# Fitting a minibinder to a MarR-family regulator

The binder covers a mostly helical surface on a MarR-family DNA-binding transcriptional regulator from Desulfatibacillum, where hydrophobic side chains lie among polar and positively charged ones.

Target sequence: MEEEYPHPKYFLALLTFQAARNLISYYNRELEPMGLTGAQANALGILFRKKNLSLGEFAARAGIGKAAAVSMIHRLTETGFVTAVPDPNDARKNIINVTDKAIKVIAPAMEIVRHLESTVEEALGEDVLKTLVDALKVIRNLEF

Starting binder, 70 residues: MKLDKKAFEKMDDNELSNAILDFFLKHPDPEFSFKAMFGFMALATEAFAGGYTFKEERELFTKFYEKAVQ

All structures and binding outcomes here are computational estimates, with no measurement behind them. Each trial mutates the best binder so far, called the parent.

## Trial 1: A to E at position 49, G to S at position 50

What happens when two small helix 3 residues grow?

Prediction: The variant comes out ahead and becomes the parent. E49 rests against target I64, as alanine did. S50 keeps glycine's backbone hydrogen bonds to target S71, M72 and R75. Serine may steady the helix, but the unchanged contacts leave the gain unexplained.

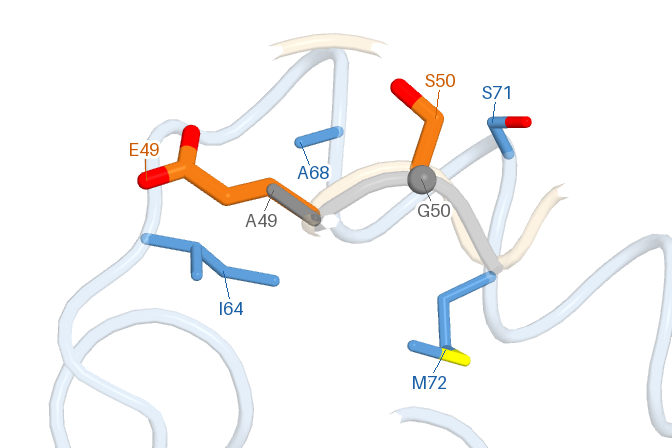
Binder positions 49 and 50 beside target I64, A68, S71 and M72, with old side chains gray, new ones orange and target residues blue. In every panel, a dashed line is a polar contact in that particular model; some don't hold up in repeat predictions, and the text doesn't count them.

## Trial 2: D to S at position 12, E to R at position 57

How does the binder respond to a less acidic surface?

Prediction: It falls far behind, with no reliable placement on the target. In the parent, loop residue D12 only grazes target S25 and R29, while E57 in helix 4 forms a salt bridge with target R21. Setting arginine against arginine plausibly causes repulsion, though either mutation could contribute.

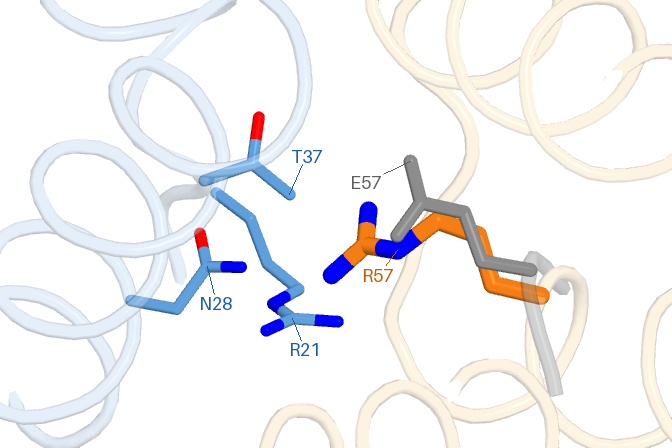
E to R at position 57, near target R21, N28 and T37.

## Trial 3: F to Y at position 23, F to N at position 48

What follows when two phenylalanines become more polar?

Prediction: A stronger binder is expected, and both mutations carry forward. Position 23 in helix 2 has no lasting target contact either way. F48 in helix 3 lay against target I24 and A39, whereas N48 only brushes these, R21 and M72. The ring appears dispensable, though lighter contact does not explain the gain.

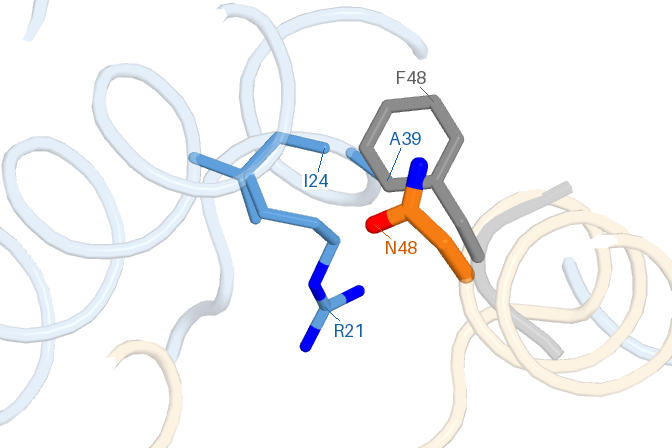
F to N at position 48, near target R21, I24 and A39.

## Trial 4: D to E at position 12, E to K at position 56

What comes of lengthening one acid and reversing another's charge?

Prediction: The variant ends far behind, its binding position uncertain. The parent's E56 in helix 4 forms a salt bridge with target R75, which lysine would probably repel. D12 has only marginal contact, but its mutation cannot be excluded as a cause.

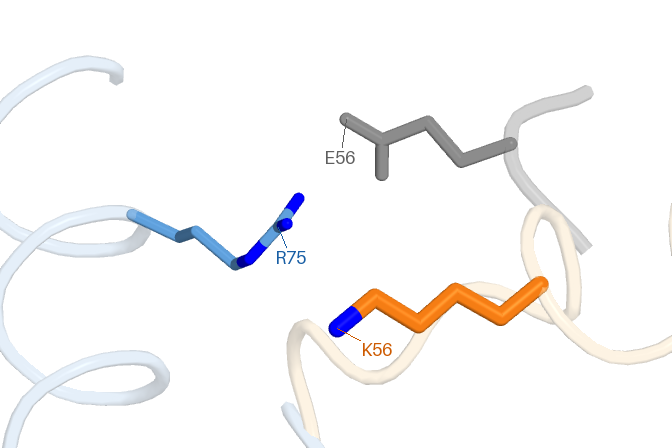
E to K at position 56, overlaid on the parent's pose beside target R75.

## Trial 5: D to L at position 13, E to Q at position 49

How does the design fare with two acids made neutral?

Prediction: It is expected to bind much more weakly. D13 in helix 2 hydrogen-bonds to target S25 and N28; L13 loses both partners and just reaches R21. Q49 stays against target I64, and binder M41 gains contact with target A13. Leucine may suit this polar patch poorly, although its effect is not isolated.

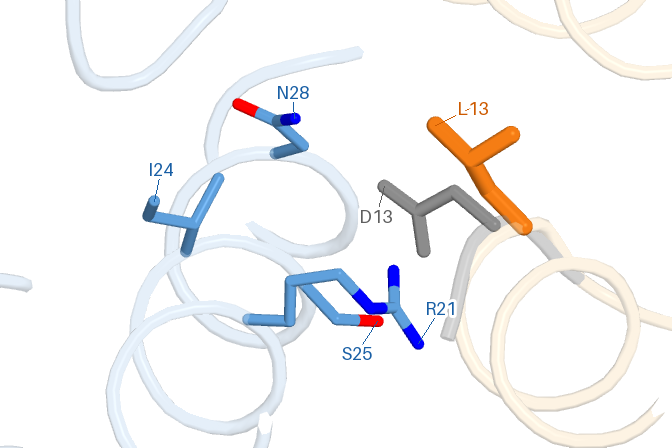
D to L at position 13, near target R21, I24, S25 and N28.

## Trial 6: D to E at position 22, P to K at position 30, E to A at position 49

What do these mutations in helices 2 and 3 achieve?

Prediction: The result is about level, so the parent stays. Position 22 remains without steady target contact. K30 leans on target Y5 as proline did, presumably through its hydrocarbon stem, and A49 preserves the contact with target I64.

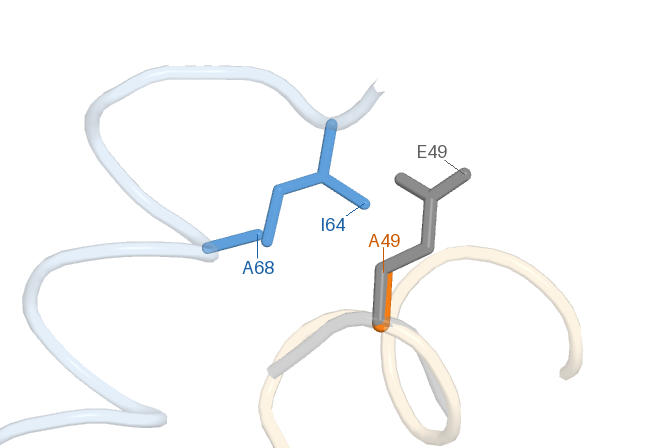
E to A at position 49, beside target I64 and A68.

## Trial 7: N to R at position 14, Y to A at position 52

What if one interface side chain grows while another shrinks?

Prediction: The design drops far behind, and no dependable complex emerges. The parent's N14 in helix 2 hydrogen-bonds to target N22 and touches S25, while loop residue Y52 lies against target R75. Alanine removes that aromatic surface, and arginine adds positive charge near target R21. Either could be costly.

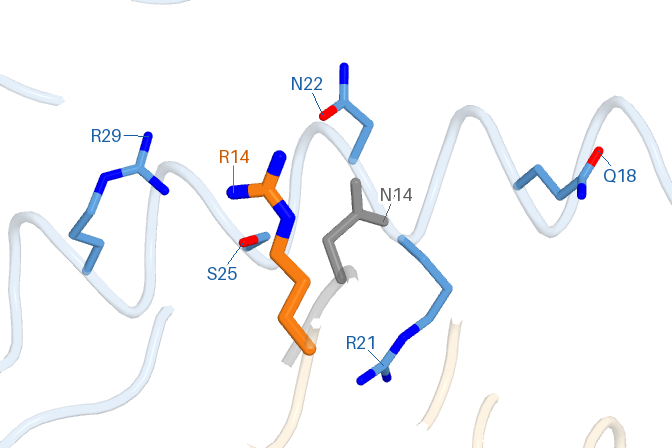
N to R at position 14, overlaid on the parent's pose near target R21, N22 and S25.

## Trial 8: D to T at position 13, E to A at position 49, F to D at position 54

What happens when two acids leave and another appears in helix 4?

Prediction: This combination comes out ahead and is the new parent. T13 gives up the hydrogen bonds to target S25 and N28 and only skims R21, so losing those bonds is unlikely to explain trial 5 alone. A49 still meets target I64, and position 54 has no steady contact before or after. Binder L25 newly meets target F11, which may help, but no single mutation earns the credit.

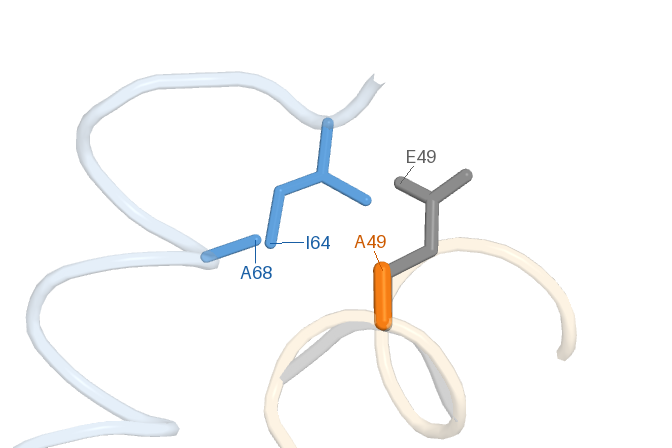
E to A at position 49, with target I64 and A68.

## Trial 9: P to K at position 30, R to K at position 58

Do two new lysines make a difference?

Prediction: Expected binding hardly moves, and the parent is kept. K30 loses proline's contact with target Y5, while position 58 in helix 4 stays off the target. Binder F34 gains contact with target F11, and D54 hydrogen-bonds to target N28, perhaps offsetting the loss.

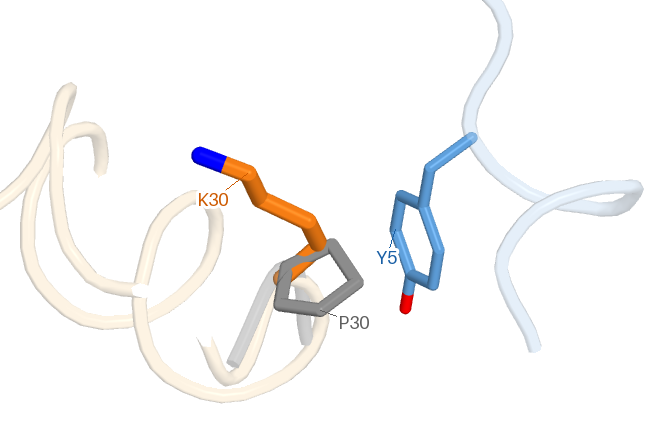
P to K at position 30, with target Y5.

## Trial 10: D to E at position 22, E to Q at position 57, R to K at position 58

What results from an amide at 57 and two conservative swaps?

Prediction: The variant roughly ties with the parent, which stays. Q57 replaces the salt bridge to target R21 with a hydrogen bond, suggesting that a neutral partner can serve. Positions 22 and 58 make no lasting contact. Binder N48 settles against target I24 and D54 bonds to N28, while S50 loses its backbone bond to R75.

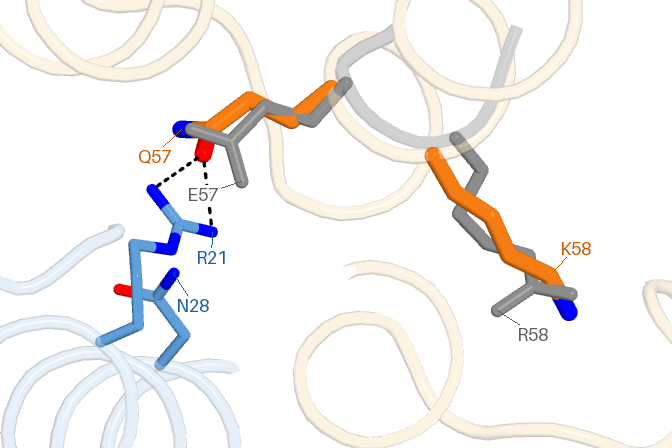
E to Q at position 57 and R to K at position 58, with target R21 and N28.

## Trial 11: T to A at position 13, F to D at position 34, S to A at position 50

How do two alanines and an aspartate affect the fit?

Prediction: A weaker binder is expected. A13 grazes target R21 as threonine did, and A50 keeps its backbone bonds while adding contact with target A68. In helix 3, D34 loses phenylalanine's contact with target P8. Binder N14 also loses its bond to target N22, and L25 leaves F11. Reduced hydrophobic contact is one plausible cause.

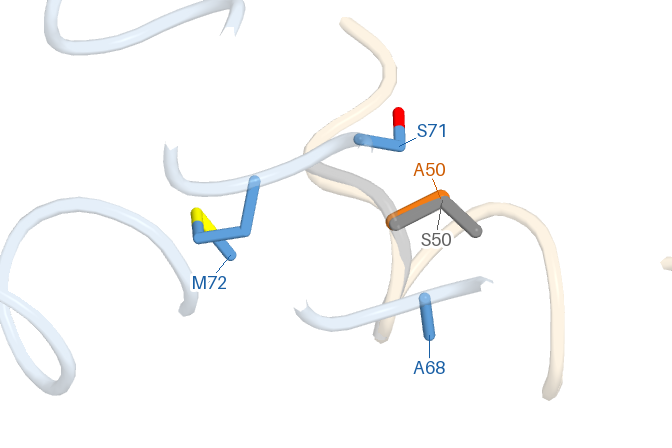
S to A at position 50, beside target A68, S71 and M72.

## Trial 12: D to H at position 12, L to Y at position 25, A to L at position 49

What do three larger side chains bring?

Prediction: They put the design far behind despite added contacts. H12 brushes target R29. Y25 in helix 2 keeps leucine's contact with target F11 and hydrogen-bonds to H7, while L49 stays against I64. Binder F40, however, loses contact with target F17, so the extra bulk may shift the hydrophobic fit.

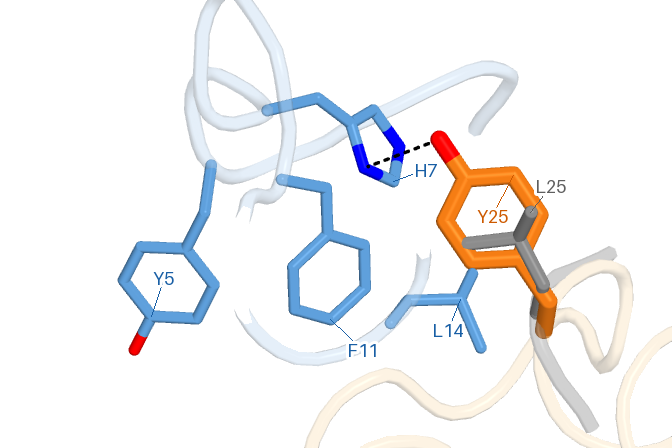
L to Y at position 25, among target Y5, H7, F11 and L14.

## Trial 13: P to K at position 30, F to K at position 38

What happens with two lysines in helix 3?

Prediction: The pair comes out ahead and forms the new parent. K30 retains contact with target Y5, while K38 gives up phenylalanine's contact with target A13. Earlier trials containing K30 were level, which hints at position 38, but that mutation is never tested alone and the contacts offer no explanation.

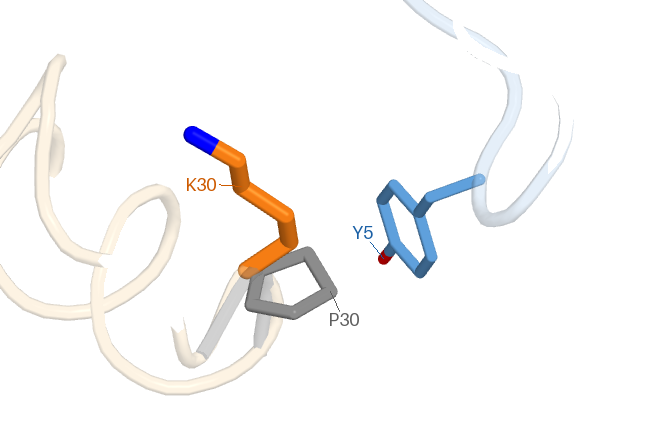
P to K at position 30, beside target Y5.

## Trial 14: F to N at position 40, N to K at position 48

How does helix 3 respond to a new amide and a new charge?

Prediction: The variant lands far behind, without a trustworthy binding arrangement. The parent's F40 rests against target F17, an aromatic pairing asparagine cannot reproduce. N48 lightly touches target R21, where lysine could meet repulsion. The two effects cannot be separated.

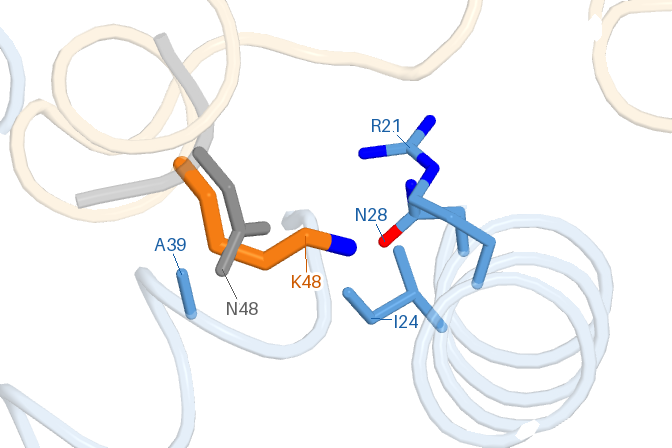
N to K at position 48, overlaid on the parent's pose near target R21, I24 and A39.

## Trial 15: L to S at position 21, A to F at position 49

What if hydrophobic bulk moves from helix 2 to helix 3?

Prediction: Binding is expected to be much weaker. L21 nestles against target L14 and F17, whereas S21 scarcely reaches F17. F49 contacts target I64 just as alanine did. Binder L25 gains target L14, but N18 loses its hydrogen bond to target Q18. Uncovering the hydrophobic patch is a likely cost, though F49 may contribute.

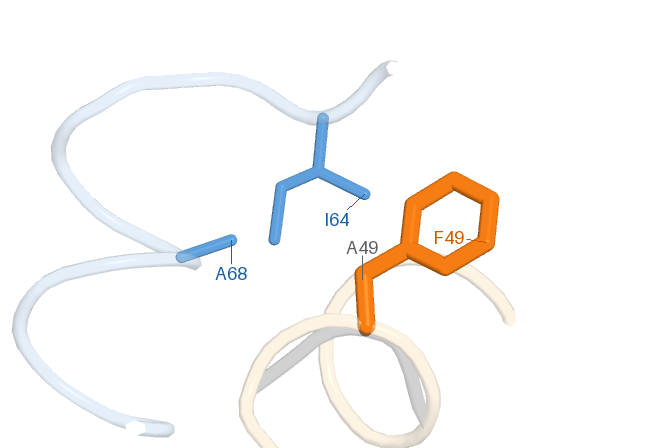
A to F at position 49, beside target I64 and A68.

## Trial 16: G to E at position 51, E to R at position 56, E to D at position 57

What follows from rearranging charges around the start of helix 4?

Prediction: The design trails by a wide margin, with no credible docking position. In the parent, the backbone of loop residue G51 hydrogen-bonds to target Q40, and a side chain could crowd that turn. R56 would face target R75 with like charge, echoing trial 4, and the shorter D57 may struggle to reach target R21.

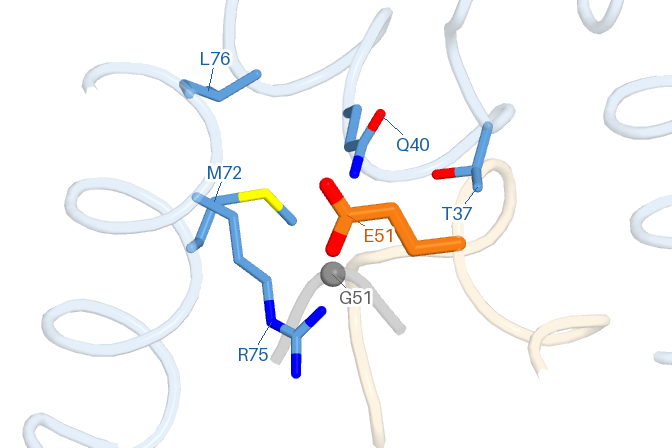
G to E at position 51, overlaid on the parent's pose near target Q40, M72 and R75.

## Trial 17: N to F at position 14, K to E at position 55

How does an aromatic ring at 14 fare alongside a charge reversal?

Prediction: The two designs are about even, so the parent remains. F14 trades the hydrogen bond to target N22 for close contact with R21 and N22. Position 55 in helix 4 stays clear of the target. New hydrogen bonds from binder T13 to target R21 and D54 to N28 may compensate.

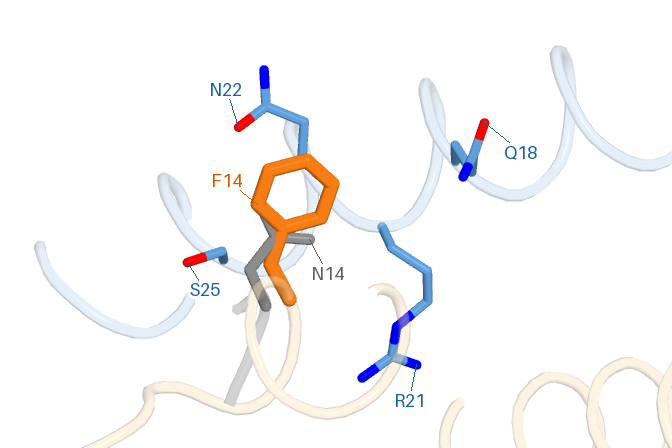
N to F at position 14, among target Q18, R21, N22 and S25.

## The best design

The trial 13 variant is best overall, far ahead of the start in the prediction and with a confidently modelled interface. It carries T13, Y23, K30, K38, N48, S50 and D54, with position 49 back to alanine.

Final sequence: MKLDKKAFEKMDTNELSNAILDYFLKHPDKEFSFKAMKGFMALATEANASGYTDKEERELFTKFYEKAVQ

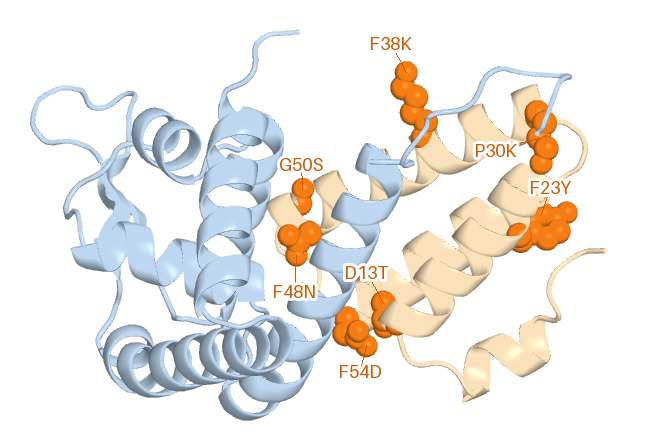
The final complex, with the target pale blue, the binder pale orange and side chains that differ from the start as orange spheres.

## What this target wants

Because mutations come in groups, these preferences are inferences. The predictions favor keeping hydrophobic binder residues L21, L25, F40, M41 and A44 over target F11, L14 and F17. They also favor E56 and Y52 against target R75, and glutamate or glutamine at 57 facing target R21, with F61 alongside.

Backbone hydrogen bonds from binder S50 and G51 hold the neighboring surface, where alanine or glutamate at 49 suffices against target I64. Binder N14 and N18 supply polar links to target N22 and Q18, although phenylalanine at 14 appears tolerable.

The predictions disfavor positive charge facing target R21 or R75, and small polar replacements at binder positions 21, 34 and 40. Large hydrophobic residues at 49 and replacements for D12 occur only in much weaker predicted binders, so both deserve caution.